Side-chain replacements in a nanobody against a DUF4258 domain-containing protein

The target was a DUF4258 domain-containing protein.

Target sequence: MDPVILASARKHGIEDTDMLHAYRNPIRVFQADDLVMLIGADETGRLLEVGVVAGDGVEFIVHAMAARPRFLERP

Starting nanobody, numbered sequentially along the chain: DVQLVESGGGLVQPGGSLRLSCAASGFTSSLYAMGWFRQAPGKEREFIGAILLKIGLTYYAVSEKGRFTISRDNSKNTLYLQMNSLRPEDTAVYYCAAIDKSLFNWNRLESYDYWGQGTLVTVSS

Computed backbone of the complex, before any changes:
Amino acid sequence: MDPVILASARKHGIEDTDMLHAYRNPIRVFQADDLVMLIGADETGRLLEVGVVAGDGVEFIVHAMAARPRFLERP
Amino acid sequence: DVQLVESGGGLVQPGGSLRLSCAASGFTSSLYAMGWFRQAPGKEREFIGAILLKIGLTYYAVSEKGRFTISRDNSKNTLYLQMNSLRPEDTAVYYCAAIDKSLFNWNRLESYDYWGQGTLVTVSS
């Protein structure tokens, strides 16, 4: 099922298609409280951070921007 | 501790289907993800797919997309792997695994903190 993209997710100018590509193809995950941050490439290969919350069987994309360095660090 | 026990393996003909189960017990509320891996004779353990437990999203290795489906029951203590259109090259020991940390790469062996003993699937005519 496709997620619902909220206005808050669009505030950094990431295109819906790029958000969805990253959402469907993440390489790294960070989970905190109510938020799951998916780290994945947009359609051009640049890494995004896409914030997702869930409610009542529906996933919402609430945040999207170029991935911040703390999510790109390797162990 | 968390314990994982796989079941459902066996002998199946090419083109057949099989559903594997992974029963999780112990401190399962600490888990962030669960996944399936397999290891064929003489090969390294390879990623099949995983589910993010908090939001229910599933992700699959590119090579397995379309034939294998991960799901879980309503209790969320049992993970399933539905395998369709099985081929002899799918013969392997299948492992269930789980992650109990908040930042991880779901497709990397080193991300997984708990492992089951495995269940053997043999696909043979």
């Amino acid at each position: 099922m496709d997620p619902v993209i909220l206005a808050s997710a669009r505030k950094h100018g990431i295109e819906d298609t790029d958000m969805l590509h990253a959402y469907r193809n993440p390489i790294r995950v960070f989970q905190a409280d109510d938020l799951v941050m998916l780290i994945g490439a947009d359609e051009t290969g640049r890494l995004l951070e896409v914030g997702v919350v869930a409610g009542d069987g529906v996933e919402f994309i609430v945040h999207a921007m170029a991935a911040r360095p703390r999510f790109l660090e390797r162990p | 501790d968390v314990q994982l026990v796989e079941s459902g393996g066996g002998l199946v003909q090419p083109g057949g289907s099989l559903r594997l189960s992974c029963a999780a017990s112990g401190f399962t509320s600490s888990l962030y993800a669960m996944g399936w891996f397999r290891q064929a004779p003489g090969k390294e353990r390879e990623f099949i797919g995983a589910i993010l437990l908090k939001i229910g999203l599933t992700y699959y290795a590119v090579s397995e997309k379309g034939r294998f489906t991960i799901s879980r029951d309503n209790s969320k203590n049992t993970l399933y792997l539905q395998m369709n259109s099985l081929r002899p090259e799918d013969t392997a020991v299948y492992y269930c695994a789980a992650i109990d940390k908040s930042l991880f790469n779901w497709n990397r062996l080193e991300s997984y903190d708990y492992w089951g003993q495995g269940t053997l699937v043999t696909v043979s005519s």

All structures and binding outcomes described here were predicted by computer, and none was measured.

(1) The first design combined Y59I in the nanobody's CDR2 with N105I in its CDR3, and it ranked lower than the starting sequence, which remained the incumbent. Y59 had hydrogen-bonded to the backbone of target Y23 and rested against R24 and P26, whereas isoleucine kept only the P26 contact. I105 still touched target R28 but could not form asparagine's hydrogen bond to it. Either polar loss could have been responsible.

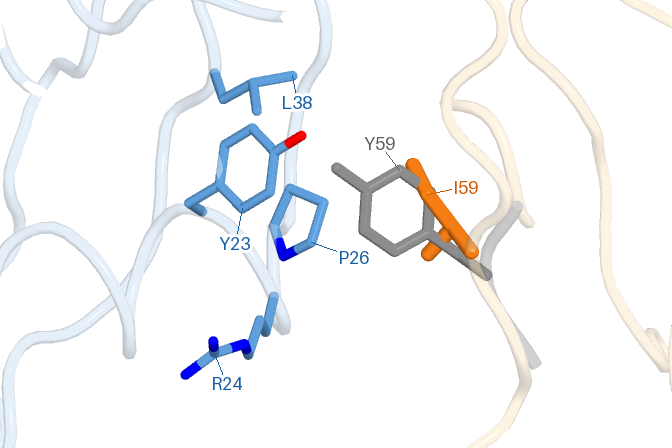
Y59I beside target Y23, R24 and P26, with the old side chain in gray, the new one in orange and target residues in blue. Throughout, dashed lines are the polar contacts of just the one model drawn; only those that persist from model to model count as bonds in the text.

(2) The CDR3 replacements L103F and R108K, made together, were favored by the calculation. Phenylalanine kept leucine's contacts with target R28 and F30 and also reached F71 and P75, while binder N105 came to touch P75 as well. R108 had placed a positive charge near target R74; the lysine had no persistent contact. Broader packing, reduced repulsion or both may have helped, and both replacements entered the incumbent.

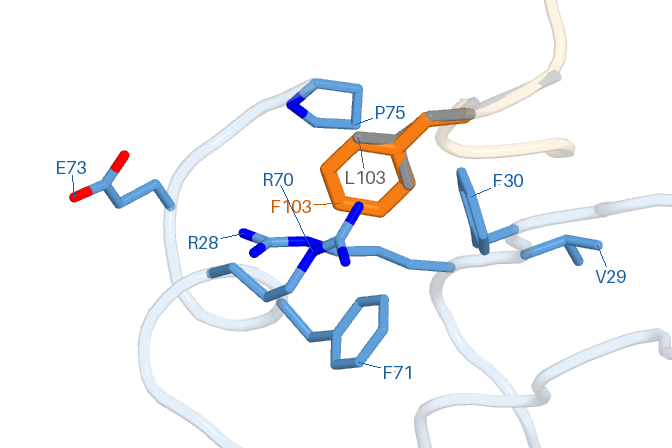
L103F, shown with target R28, F30, F71 and P75.

(3) Reversing the charge at binder position 108 with K108E was predicted to improve binding. Where lysine had found no lasting partner, glutamate formed a salt bridge with target R74. An acidic side chain presumably suited the neighborhood of this arginine better than a basic one, and E108 was carried forward.

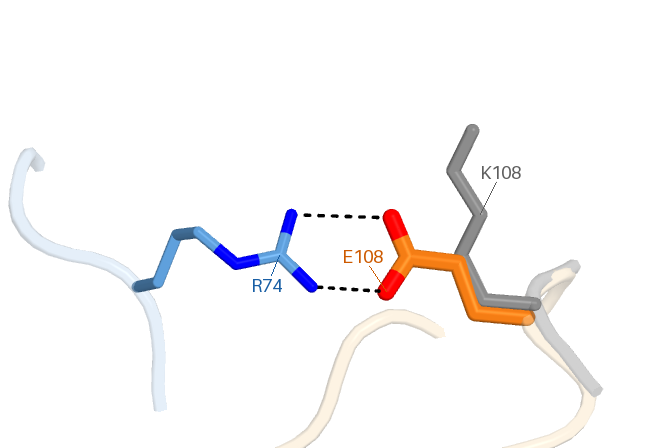
K108E, shown with target R74.

(4) With N105V in CDR3, the design came out far behind the incumbent in the prediction. Valine lay against target R28 and P75, but the asparagine's hydrogen bond to R28 was gone. Because the two side chains are similar in size, the missing amide was a likely cause. A new contact between binder F103 and target V29 did not compensate.

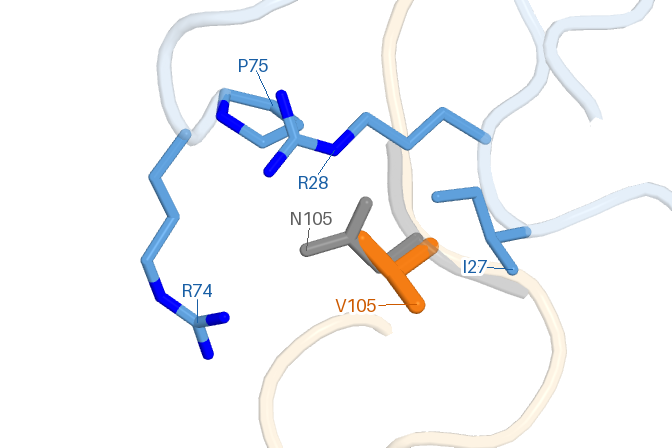
N105V beside target I27, R28, R74 and P75.

(5) L52W, in CDR2, was strongly disfavored by the calculation. Leucine and tryptophan both touched V29 on a target strand, so the contacts did not explain the difference. The much larger indole gained no new partner and may have been difficult to accommodate.

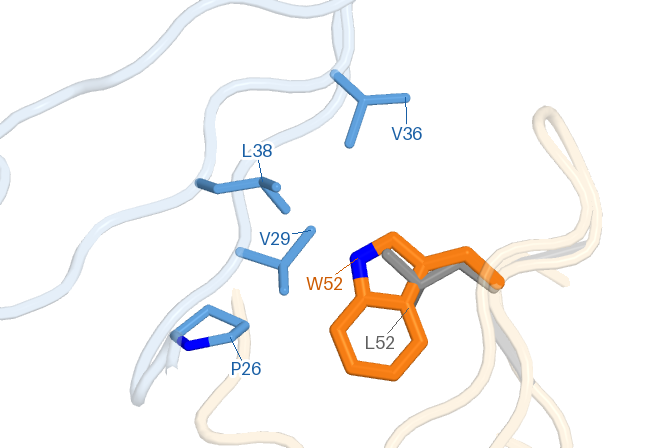
L52W with target P26, V29, V36 and L38.

(6) The design carrying N105L was expected to be a much weaker binder than the incumbent. Like valine, leucine met target R28 and P75 without hydrogen-bonding to the arginine. Leucine resembles asparagine in its branching more closely than valine does, which strengthened the inference that this position depended on a polar group more than on shape.

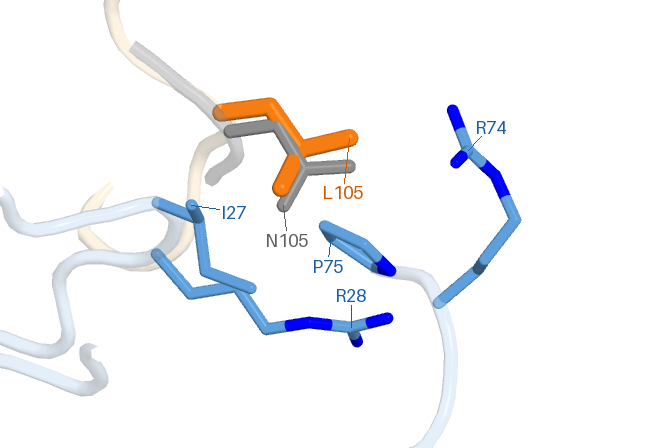
N105L near target R28, R74 and P75.

(7) S102Y, in CDR3, left predicted binding essentially unchanged, and the incumbent kept its serine. The main-chain hydrogen bond with target Q31 persisted, as such a bond can when only the side chain is exchanged. The tyrosine also leaned against target F30, but this added contact brought no evident benefit.

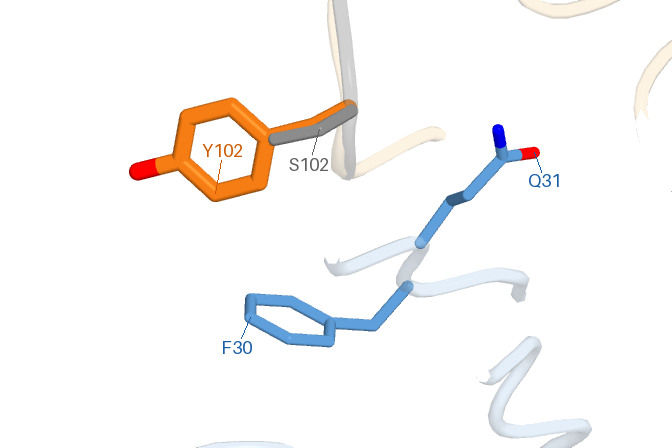
S102Y alongside target F30 and Q31.

(8) W106L, also in CDR3, ranked higher and gave a new incumbent. Tryptophan had covered target P26 and I27 and hydrogen-bonded to the P26 backbone. Leucine gave up those interactions, and its main chain bonded to that of I27. This extended the backbone pairing that already joined binder S102 to target Q31 and binder F104 to target V29. The smaller side chain may have let the loop settle more comfortably along the target strand.

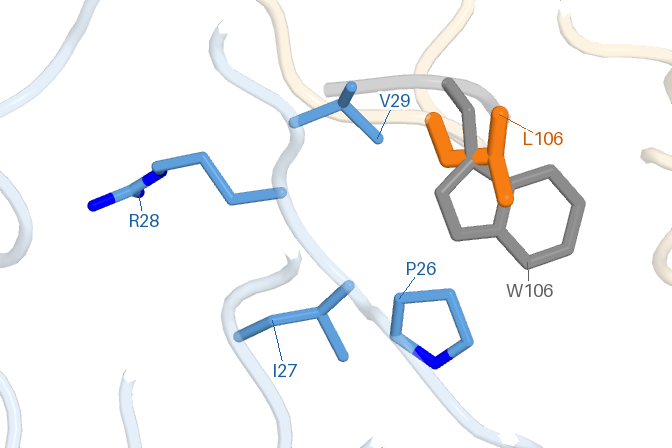
W106L beside target P26, I27, R28 and V29.

(9) The conservative replacement S102T ranked level with the incumbent and was not retained. Threonine preserved the backbone bond to target Q31, while elsewhere binder K54 lost its hydrogen bond to the backbone of target D33 at no apparent cost. Together with the tyrosine design, this suggested that position 102 contributed mainly through its backbone.

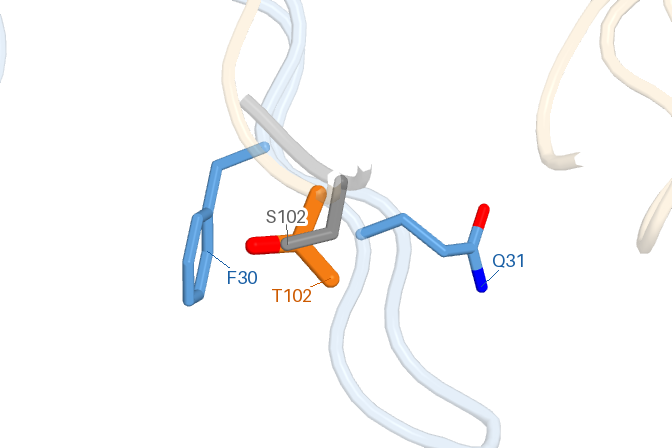
S102T alongside target F30 and Q31.

(10) Removing a CDR3 aromatic ring with F104G was predicted to impair binding severely. Glycine kept the main-chain bond to target V29 but had no side chain to lay against it. Its neighbors also suffered: F103 parted from target R28 and F71, and N105 from target P75, although L106 gained contact with V29. The ring may therefore have both covered V29 and helped to position the loop.

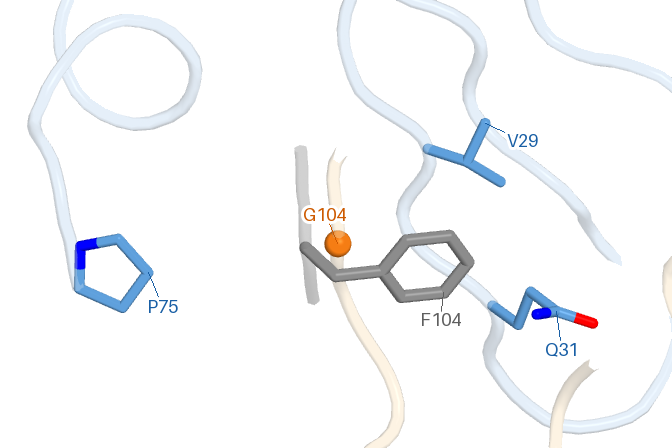
F104G with target V29, Q31 and P75.

(11) F103L, a return to the starting residue, ranked far lower than the incumbent. Leucine still met target R28, F30 and P75 but fell short of F71, in a helix near the end of the target chain. This design isolated position 103, and it supported the view that phenylalanine had contributed to the gain in design 2, plausibly by spanning the gap between strand and helix.

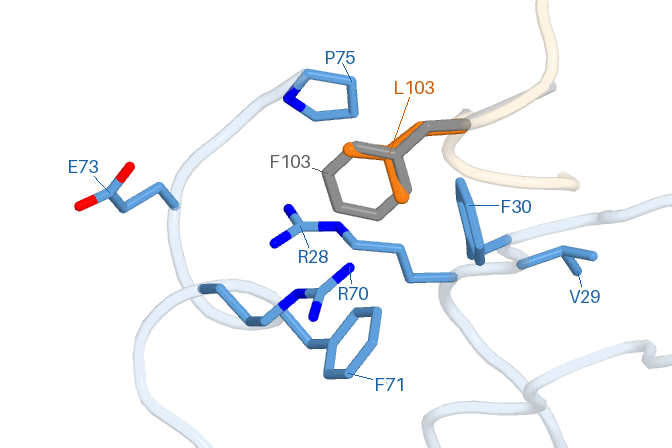
F103L among target R28, F30, F71 and P75.

(12) Pairing L52M with F103W put the design far behind in the prediction. Methionine touched target V29 just as leucine had. Tryptophan retained target R28, F30 and P75 and added V29, but it lost F71. That loss echoed the preceding design and suggested that a larger ring was no substitute for phenylalanine, although the effects of the two replacements could not be separated.

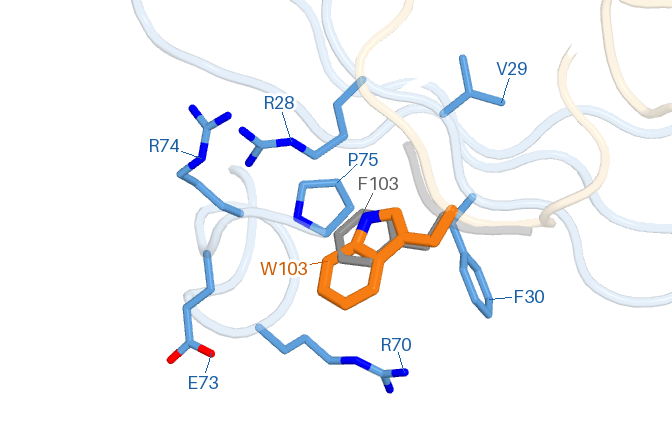
F103W among target R28, V29, F30 and P75.

(13) Y59K in CDR2 and F104V in CDR3 were jointly disfavored by the calculation. Lysine preserved tyrosine's hydrogen bond to the target Y23 backbone and its contact with P26, but no longer touched R24. Valine kept the backbone bond to target V29 while losing the side-chain contact, and binder L106 came against V29 instead. Since the hydrogen bonds survived, the loss of aromatic surface at one or both positions was a plausible cause.

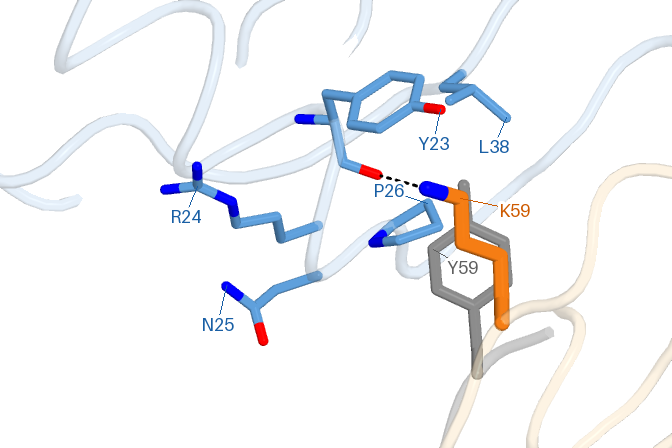
Y59K near target Y23, R24 and P26.

(14) F104M was expected to yield a much weaker binder. Methionine reproduced both the backbone bond and the side-chain contact with target V29, and binder F103 and L106 also touched that valine. However, the hydrogen bonds from L106 to target I27 and from K54 to target D33 disappeared. A flexible chain seemed unable to support the surrounding interface as the flat, rigid ring had.

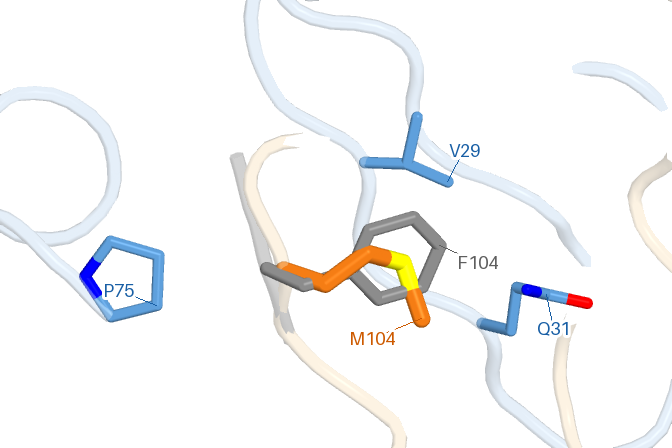
F104M with target V29, Q31 and P75.

(15) The CDR2 replacement L52F ranked lower than the incumbent. Phenylalanine reached beyond target V29 to V36 and L38, and binder Y59 gained packing against target Y23, while the bond from K54 to target D33 was lost. That bond had lapsed harmlessly in design 9, so the contacts offered no clear explanation. As with tryptophan, an aromatic ring may have fitted here less well than leucine.

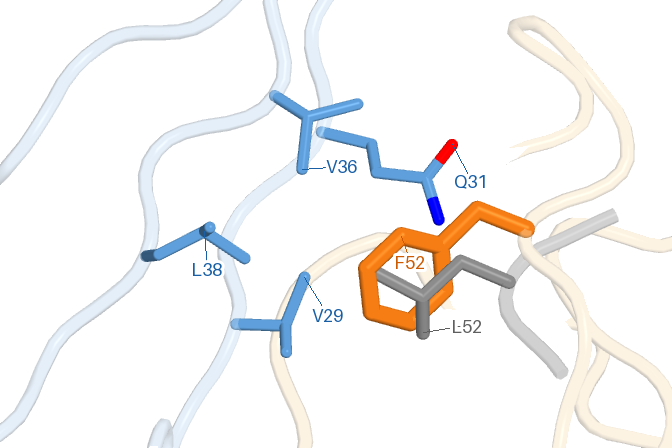
L52F beside target V29, V36 and L38.

(16) The calculation strongly disfavored F104L. Leucine held both the main-chain bond and the nonpolar contact with target V29, and binder L106 gained contacts with target P26 and V29. Yet F103 separated from target F71, N105 from target P75, and K54 from the target D33 backbone. As with glycine and methionine, the disturbance spread to other residues, suggesting that hydrophobicity alone did not meet the needs of position 104.

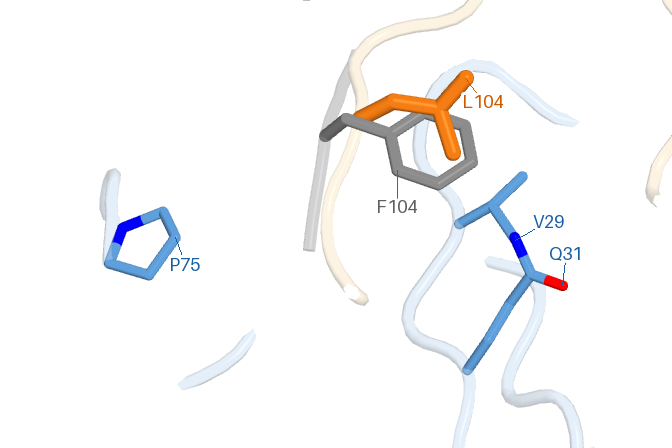
F104L with target V29, Q31 and P75.

(17) F103G was predicted to impair binding. In place of phenylalanine's packing against target R28, F30, F71 and P75, glycine only grazed V29, F30 and P75. The lost nonpolar surface could account for the decline, but the contacts did not explain why the penalty was milder than with leucine, which had kept far more of that packing.

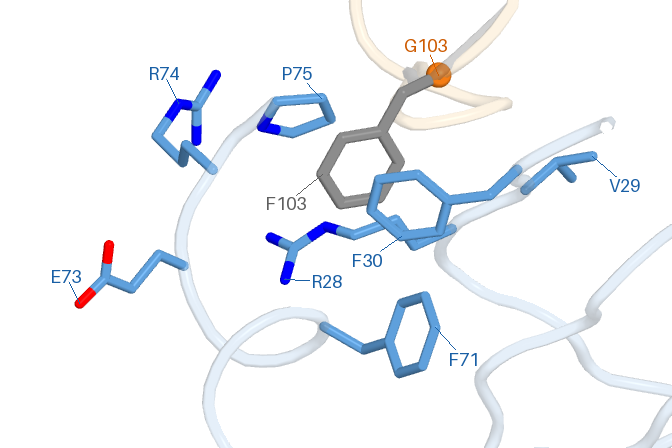
F103G among target V29, F30, F71 and P75.

(18) A design with both F103Q and N105V came out far behind in the prediction. Of phenylalanine's target partners, glutamine retained only F30. Valine again touched target R28 and P75 without the hydrogen bond, and binder L106 lost its backbone pairing with target I27. N105V alone had already carried a large penalty, so the share due to glutamine remained uncertain.

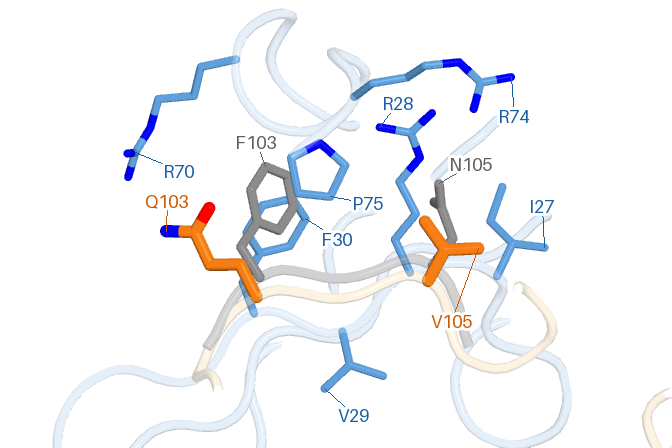
F103Q and N105V with target I27, R28, F30 and P75.

(19) K54R in CDR2, combined with the reversion L106W in CDR3, ranked lower than the incumbent. Arginine kept the bond to the target D33 backbone and added contact with Q31. Tryptophan recovered its interactions with target P26 and I27, this time with the I27 backbone bond intact. The richer contacts did not explain the result. It agreed with the earlier preference for leucine, though K54R may have contributed, and it cautioned against crediting that preference to the I27 bond alone.

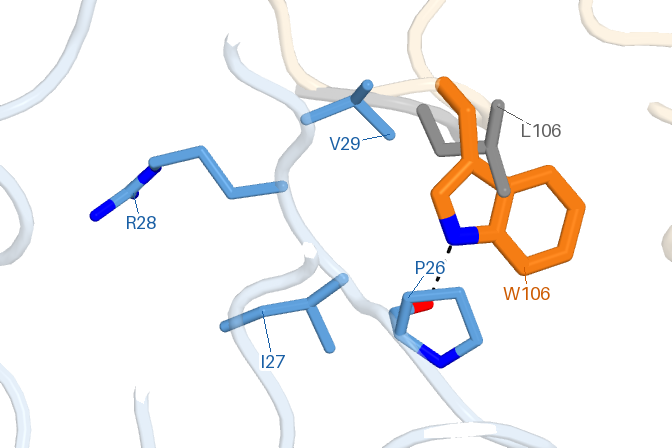
L106W beside target P26, I27, R28 and V29.

The best design overall was design 8, which differed from the start by L103F, W106L and R108E, all in CDR3. It ranked far higher than the starting nanobody, and its interface was predicted with confidence.

Final sequence: DVQLVESGGGLVQPGGSLRLSCAASGFTSSLYAMGWFRQAPGKEREFIGAILLKIGLTYYAVSEKGRFTISRDNSKNTLYLQMNSLRPEDTAVYYCAAIDKSFFNLNELESYDYWGQGTLVTVSS

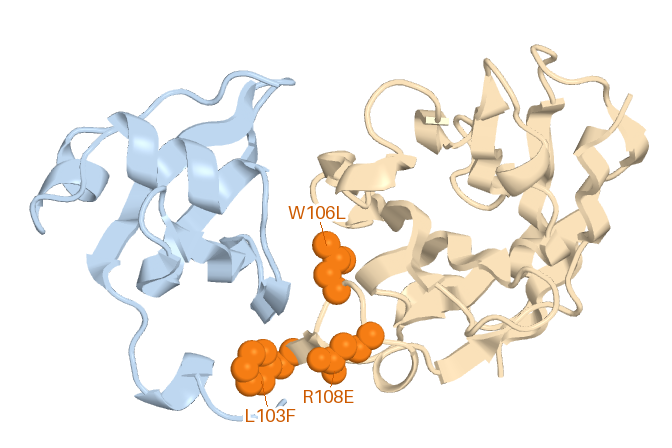
The whole final complex, with the target in pale blue, the binder in pale orange and the side chains that differ from the start as orange spheres.

Against this target, the predictions favored a CDR3 running along the strand from I27 to Q31, held by backbone hydrogen bonds from binder positions 102, 104 and 106. They preferred phenylalanine at 103, where it reached target R28, F30, F71 and P75, and again at 104, where it covered V29 and appeared to brace the loop. Position 105 did best with asparagine's amide bonded to target R28, and 106 with leucine over tryptophan, while 102 accepted serine, threonine or tyrosine. Glutamate was preferred to lysine at 108, near target R74, although its salt bridge was not among the contacts of the final model.

In CDR2, the favored arrangement placed L52 against target V29 and Y59 against target Y23, R24 and P26, though the tyrosine was only ever replaced alongside another residue. Binder I55 lay on a largely nonpolar patch including target V36, V52 and A54, L57 met target Y23 and E59, and Y32 in CDR1 touched target Q31; none of these was varied. The predictions argued against aromatic bulk at 52, aliphatic side chains at 105, positive charge at 108, and every tested departure from phenylalanine at 103 or 104, even when the replacement brought new contacts.